Researcher: The target is a VPS37 C-terminal domain-containing protein from Platyhelminthes: MSGNQDDIDDKEQGNIQSSASVLSDISILNIAKALTENDMRVFLLLNIPLTICINNYEEMRTFNQREAAFSQKTLMYWKKLRETVKDDIKIAELEYALRQSDHKELADILVERNRMNLEITRDLLQK

The starting antibody Fv, numbered sequentially along each chain, is: VH: EVTLKESGPALVKPTQTLTLTCTFSGFSLSKNFFAVGWIRQPPGKALEWLANIISGDIKQYNPSLKNRLTISKDTSKNQVVLTMTNMDPVDTATYYCARISAKGDEVWGQGTMVTVSS VL: DIQMTQSPSSLSASVGDRVTITCLASEDIKKVLAWYQQKPGKAPKLLIYAADKLASGVPSRFSGSGSGTDYTLTISSLQPEDFATYYCQQYATTPYTFGGGTKVEIK

In silico complex, binder last:
């Protein structure tokens, strides 16, 4: 078993219309910044292919990038992969993955900001 | 050069527990990110994925077998271990371990044949 | 579970022939598909990953194509060492699943 995927890492800016504010590129990048390589479980619960996760992790290590680069690229891949799925479904999937991976506080922020139709900003996630 | 070798019993009786070990050479499980999978192939039949273990102790199991499978690692011995309970003659197969890669350089062990019979 | 239907189950061909093997997925797998070659008594060898990318050390006569649910492995000019069984595999969603195989035999 195994497969390899190394060319699905770009997302065109500005393609998103009528997206929920918590799923905006800024929101997704900030959520991902709160994640580390130890949060691979989040990505697998989102049904991101394992080889995409490995590729993005190895790229981070090869180019000596911060851990946030791995998480941000991987979650942006998920967003592109699921772009035709209804926003409420995607938000529910993300909430579940976060809660199952010991990110209860981040999941609570996601739900509350979504209810308010507001983006997730960096100040909400950092202490 | 990375190589993998499966080891375990060639013969198992029905209801017994099978334990297979995948030993890495040329690659350190303790020093590197890894993703390792187990795959089996009954004689003359197609391949069936069993389980993966990924760095951070993350595990994936084939749902049809998950109640029977346990995958674990022993990084001090550079090994990945698969345990399969309640063996049955239909589980007779060649068992492979493989290092999963994002690029086209995936590595498989040679495989080990396990026969389940009285 | 995503079922992979591979055809033909076997074929006979001569050295130099163009060979085409197809694989149908029961749902869109977004090119997250691999092709393997297996010779008797040996482990599978990765040929193609991501539907159309050539694995390390694999001759350029092998190519993959397809999208959505329909995928194809092509051998442009069959060589004696290519007589083997070929498998497709989807790795988009667990459980990862393989096709039933295509045995390519010498004519």
């Amino acid at each position: 078993m195994s497969g390899n995927q190394d060319d699905i890492d770009d997302k065109e800016q500005g393609n998103i219309q009528s997206s929920a504010s918590v799923l905006s590129d800024i929101s997704i990048l900030n959520i991902a910044k709160a994640l580390t390589e130890n949060d691979m479980r989040v990505f697998l619960l989102l049904n991101i292919p394992l080889t995409i996760c490995i590729n993005n992790y190895e790229e981070m290590r090869t180019f000596n990038q911060r851990e946030a680069a791995f998480s941000q690229k991987t979650l942006m891949y998920w967003k592109k992969l699921r772009e035709t799925v209804k926003d409420d479904i995607k938000i529910a999937e993300l909430e579940y993955a976060l809660r199952q991976s010991d990110h209860k506080e981040l999941a609570d922020i996601l739900v509350e900001r979504n209810r308010m139709n507001l983006e997730i900003t960096r100040d909400l996630l950092q202490k | 050069e990375v190589t993998l070798k499966e080891s375990g019993p060639a013969l198992v009786k029905p209801t017994q527990t099978l334990t297979l070990t995948c030993t890495f050479s040329g690659f350190s499980l303790s020093k590197n990110f890894f993703a390792v999978g187990w795959i089996r192939q009954p004689p003359g039949k197609a391949l069936e994925w069993l389980a993966n273990i990924i760095s951070g102790d993350i595990k994936q199991y084939n749902p049809s077998l998950k109640n029977r499978l346990t995958i674990s690692k022993d990084t001090s011995k550079n090994q990945v271990v698969l345990t399969m309970t309640n063996m049955d003659p239909v589980d007779t197969a060649t068992y492979y371990c493989a290092r999963i890669s994002a690029k086209g350089d995936e590595v498989w062990g040679q495989g080990t044949m396990v026969t389940v019979s009285s | 579970d995503i079922q992979m239907t591979q055809s033909p189950s076997s074929l006979s061909a001569s050295v130099g022939d163009r060979v085409t093997i197809t694989c149908l997925a029961s749902e869109d797998i977004k090119k997250v598909l691999a092709w393997y070659q297996q010779k008797p008594g040996k482990a599978p060898k990765l040929l193609i990953y991501a539907a159309d990318k050539l694995a390390s050390g694999v001759p350029s006569r092998f190519s993959g194509s397809g999208s959505g649910t329909d995928y194809t492995l092509t051998i442009s000019s069959l060589q004696p060492e290519d007589f083997a069984t070929y498998y497709c595999q989807q790795y988009a969603t667990t459980p990862y699943t393989f096709g039933g195989g295509t045995k390519v035999e010498i004519k």

Modeller: Every structure and binding outcome discussed here is a computational prediction, not a measurement.

Researcher: The first variant is heavy Ala102Leu + Glu106Leu, in CDR-H3. Ala102 rests against target Ile54 and Asn55, while Glu106 has no consistent contact. Does the pair disrupt association with the target?

Modeller: Yes, predicted association is severely disrupted, and no reliable pose emerges. Leucine may be too large for the alanine's space, but the two substitutions cannot be judged separately.

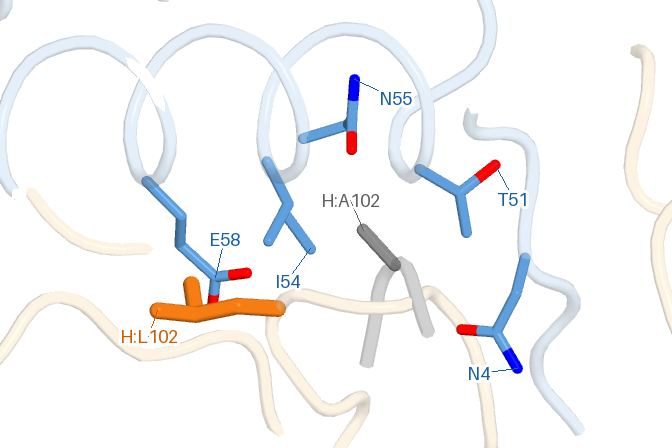
Heavy Ala102Leu is overlaid on the parent's pose, with the old side chain gray, the new one orange and target residues, including Ile54 and Asn55, blue. These views use one predicted model apiece and draw its polar contacts as dashes; the description keeps to bonds found in a majority of the models.

Researcher: Light Lys30, in CDR-L1, lies against target Leu81. Does Lys30Trp strengthen or weaken the complex?

Modeller: It is predicted to do neither, so the starting design remains the parent. The pose shifts, but tryptophan still meets Leu81, apparently offering little beyond what lysine's hydrocarbon stem provides.

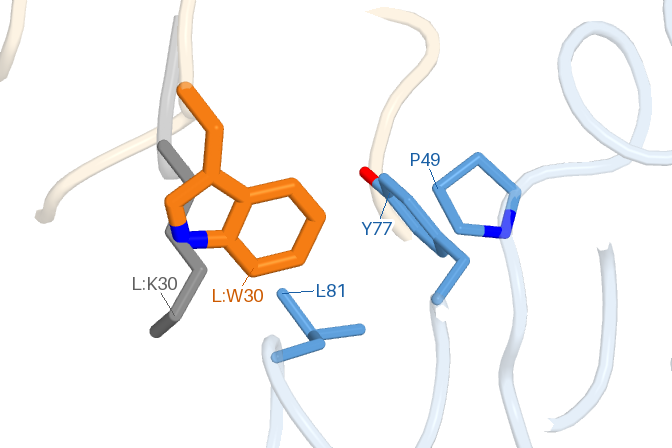
Light Lys30Trp is shown with target Pro49, Tyr77 and Leu81.

Researcher: Light Lys30Tyr + Ala92Phe changes that same Leu81 contact and a CDR-L3 alanine that grazes target Asn47 and Pro49. Does it give better affinity than the parent has?

Modeller: Yes, predicted affinity is better, and this becomes the parent. The pose shifts, Tyr30 keeps the Leu81 contact, and Phe92 settles against Pro49 and Leu81. The phenyl ring plausibly covers a nonpolar patch that alanine hardly reaches, though this variant alone cannot divide the credit.

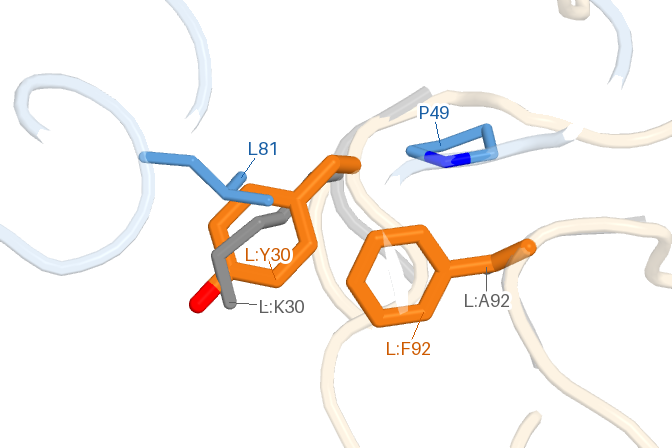
Light Lys30Tyr + Ala92Phe is shown with target Pro49 and Leu81.

Researcher: In this parent, heavy Lys103 of CDR-H3 only brushes target Glu58. Does Lys103Asn disrupt association?

Modeller: Yes, modelled association suffers, so lysine stays. Asparagine finds no lasting contact. Being shorter and neutral, it may forfeit a loose attraction to the acidic Glu58.

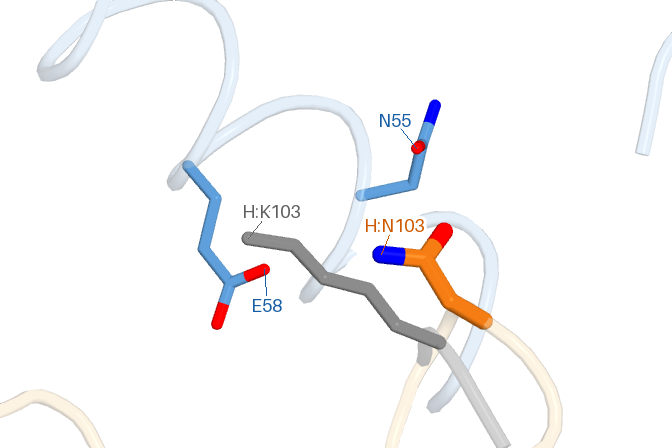
Heavy Lys103Asn appears with target Asn55 and Glu58.

Researcher: Heavy Ile54, in CDR-H2, sits against target Leu50. Does heavy Ile54Tyr strengthen or weaken the complex?

Modeller: It greatly weakens the predicted complex, leaving no dependable binding arrangement. Either the ring's bulk or its polar hydroxyl could spoil a close fit between two aliphatic side chains.

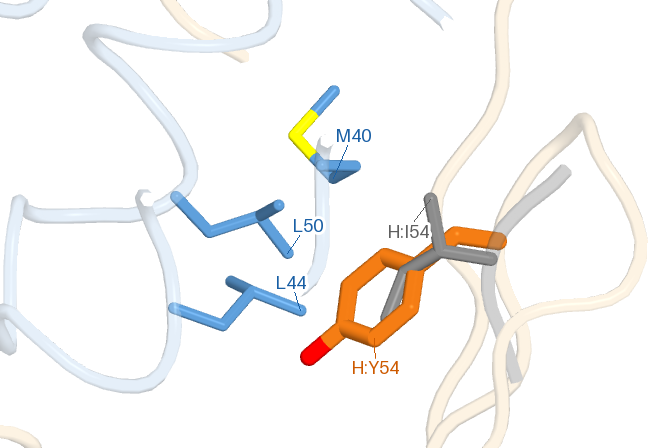
Heavy Ile54Tyr is shown with target Met40, Leu44 and Leu50.

Researcher: At that same contact with Leu50, does heavy Ile54Phe give better affinity than the parent has?

Modeller: No, computed affinity is far poorer, and the pose is again uncertain. Phenylalanine has no hydroxyl, so the size and flat shape of the ring are the likelier problem in both variants. Isoleucine stays.

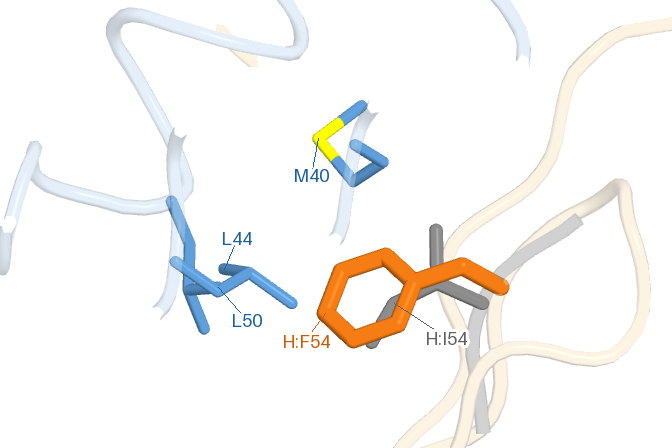
Heavy Ile54Phe is shown with target Met40, Leu44 and Leu50.

Researcher: Heavy Gly56, in CDR-H2, skims target Arg41, and light Tyr30 leans on target Leu81. Does heavy Gly56Ser + light Tyr30Phe disrupt association?

Modeller: No, predicted association is essentially unaffected, and neither substitution is kept. Ser56 makes no stable contact, while Phe30 still meets Leu81, suggesting that the tyrosine hydroxyl is dispensable.

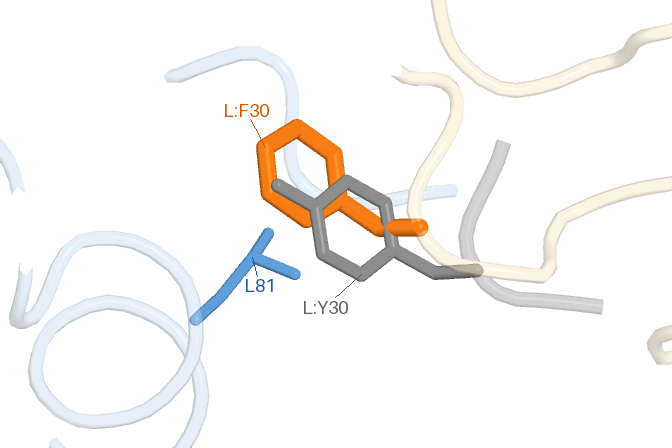
Light Tyr30Phe appears beside target Leu81.

Researcher: Heavy Ala35, in CDR-H1, lightly touches target Leu50 and Ile54. Does Ala35Asp strengthen or weaken the complex?

Modeller: It sharply weakens the modelled complex, and the binder cannot be placed with confidence. Aspartate probably buries a charge beside nonpolar residues, giving up water without gaining a partner. Even a marginal contact can have strict requirements.

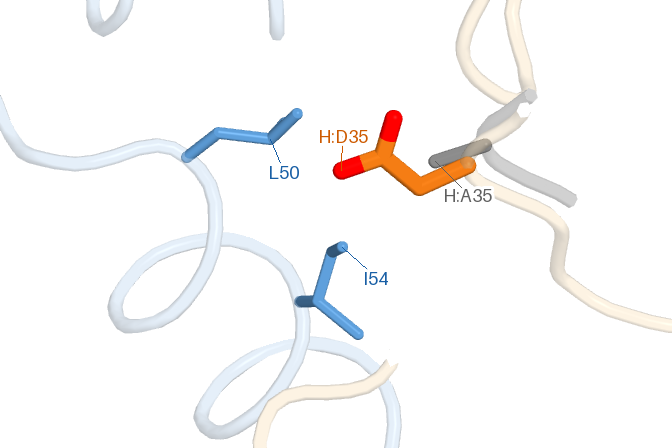
Heavy Ala35Asp is overlaid on the parent's pose with target Leu50 and Ile54.

Researcher: Heavy Ala102Ile changes only the alanine against target Ile54 and Asn55. Does it improve on the parent's affinity?

Modeller: No, expected affinity is far poorer, with no trustworthy pose. This time position 102 alone is responsible, probably because a branched side chain cannot fit where a methyl group does.

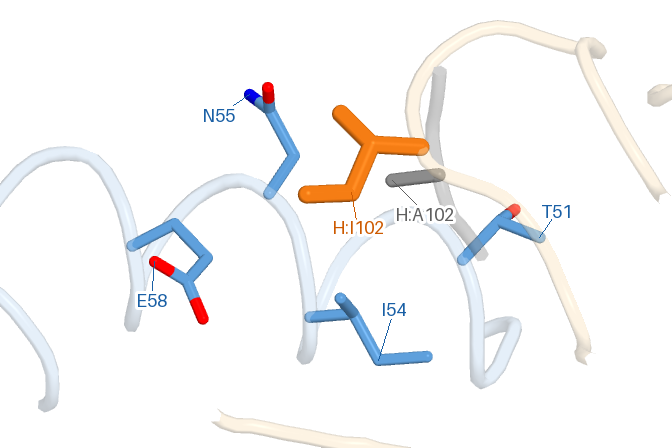
Heavy Ala102Ile is shown with target Thr51, Ile54, Asn55 and Glu58.

Researcher: Light Phe92 covers target Pro49 and Leu81. Does Phe92Ile disrupt association?

Modeller: Yes, predicted association is badly disrupted, so phenylalanine stays. Isoleucine loses Leu81 and merely grazes Asn47 and Pro49, as alanine does in the starting design. Hydrophobicity alone seems insufficient without the ring's reach, which points to Phe92 as the likely source of the earlier gain.

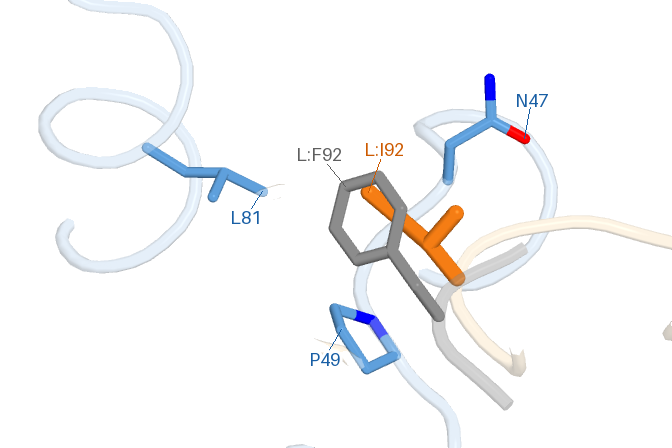
Light Phe92Ile appears with target Asn47, Pro49 and Leu81.

Researcher: Light Tyr30 still rests on target Leu81. Does Tyr30Arg strengthen or weaken the complex?

Modeller: Neither, in the prediction, and tyrosine is retained. Arginine also lies against Leu81. This position seems to accept either a ring or a long charged side chain, perhaps because the tip can remain in water.

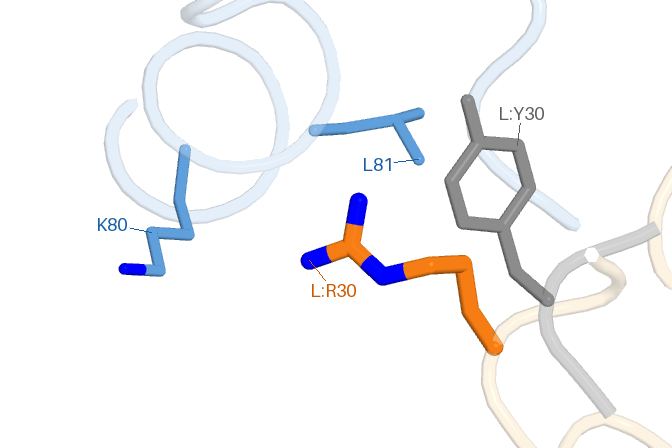
Light Tyr30Arg is shown with target Lys80 and Leu81.

Researcher: Light Val32, in CDR-L1, contacts target Pro49. Does Val32Leu give better affinity than the parent has?

Modeller: Yes, computed affinity is better, making this the new parent. Leucine keeps Pro49 and also reaches target Ile52, probably filling nonpolar space that valine leaves open. Elsewhere, the heavy Gly56 backbone gains a hydrogen bond to target Arg41, and heavy Lys103 recovers one to target Asn55 that the starting design has. Both may contribute.

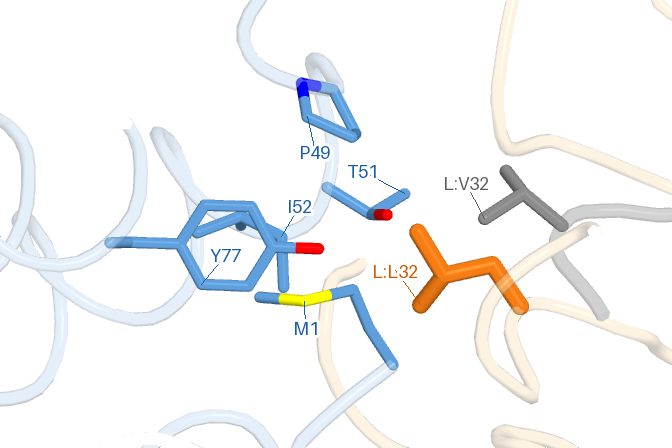
Light Val32Leu appears with target residues including Pro49, Thr51, Ile52 and Tyr77.

Researcher: In CDR-H3, heavy Ser101 just reaches target Thr51, and Ala102 sits against target Ile54 and Asn55. Does Ser101Tyr + Ala102Arg disrupt association?

Modeller: Yes, modelled association is severely disrupted, with no convincing pose, and the parent stands. Crowding at 102 would fit the earlier results, although the tyrosine could also be at fault.

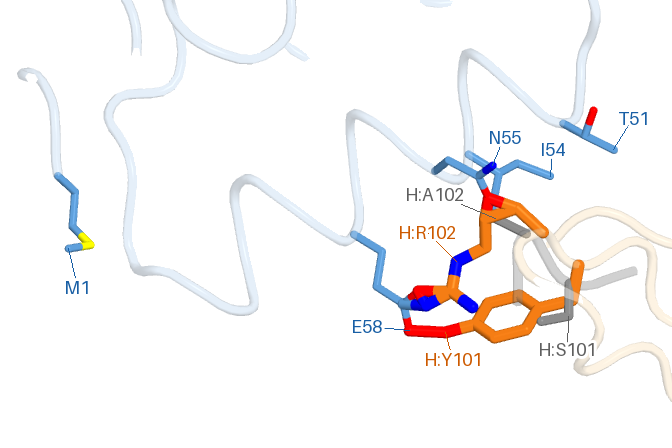
Heavy Ser101Tyr + Ala102Arg is shown with target residues including Thr51, Ile54, Asn55 and Glu58.

Researcher: Light Tyr96, in CDR-L3, makes only glancing contact with target Leu50. Does Tyr96Trp strengthen or weaken the complex?

Modeller: It strengthens the predicted complex and is carried forward. Tryptophan presses against Leu50, and heavy Ala102 gains contact with target Thr51. The larger indole likely closes a gap, shielding more of the leucine from water.

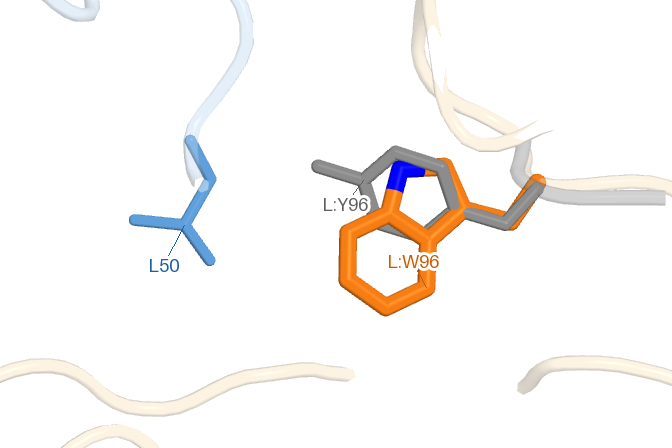
Light Tyr96Trp appears beside target Leu50.

Researcher: Heavy Ala102 now nestles among target Thr51, Ile54 and Asn55. Does Ala102Phe give better affinity than this parent has?

Modeller: No, predicted affinity is far poorer. Phenylalanine retains only Thr51. The heavy Gly56 hydrogen bond to target Arg41 also disappears, as does the contact of heavy Ile100 with target Leu50, suggesting that the ring wedges the surfaces apart.

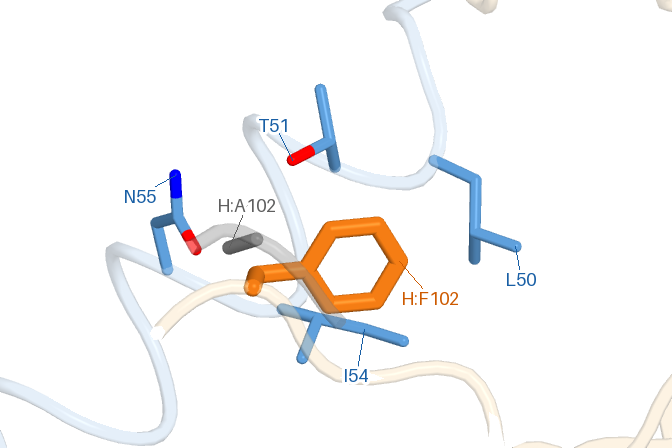
Heavy Ala102Phe is shown with target Leu50, Thr51, Ile54 and Asn55.

Researcher: Which design comes out best overall?

Modeller: Light Lys30Tyr + Val32Leu + Ala92Phe + Tyr96Trp, with the heavy chain unchanged. It is predicted to bind far better than the starting design, and its interface is modelled with confidence. Its sequence is: VH: EVTLKESGPALVKPTQTLTLTCTFSGFSLSKNFFAVGWIRQPPGKALEWLANIISGDIKQYNPSLKNRLTISKDTSKNQVVLTMTNMDPVDTATYYCARISAKGDEVWGQGTMVTVSS VL: DIQMTQSPSSLSASVGDRVTITCLASEDIYKLLAWYQQKPGKAPKLLIYAADKLASGVPSRFSGSGSGTDYTLTISSLQPEDFATYYCQQYFTTPWTFGGGTKVEIK

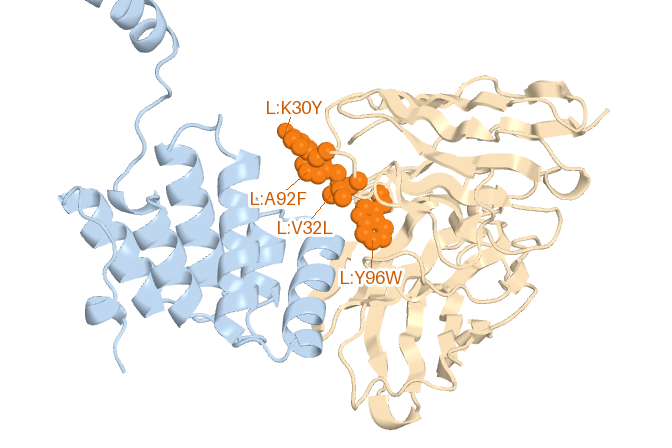
The final complex shows the target in pale blue and the binder in pale orange, with side chains that differ from the start as orange spheres.

Researcher: What does this target want from a binder?

Modeller: The predictions favor closely fitted nonpolar contacts over a mostly helical site. On the light chain, that means phenylalanine at 92 for target Pro49 and Leu81, leucine at 32 for Pro49 and Ile52, and tryptophan at 96 for Leu50. Light 30 is permissive, meeting Leu81 with aromatic or long basic side chains.

On the heavy chain, they favor isoleucine at 54 against target Leu50, a small alanine at 102, and lysine at 103 within hydrogen-bonding reach of Asn55, while the Gly56 backbone bonds to target Arg41. Heavy Phe33 and Ile58 cover the area around target Met40, heavy Ile100 meets Leu50, and light Tyr91 meets Thr51, though alternatives at these positions are untested.

The predictions argue against enlarging heavy 102, putting a ring at heavy 54 or an acid at heavy 35, trading heavy Lys103 for a short neutral residue, and removing the ring at light 92. Added bulk is favored where the light chain has a nonpolar surface almost within reach, and disfavored where the heavy chain already appears to fit tightly.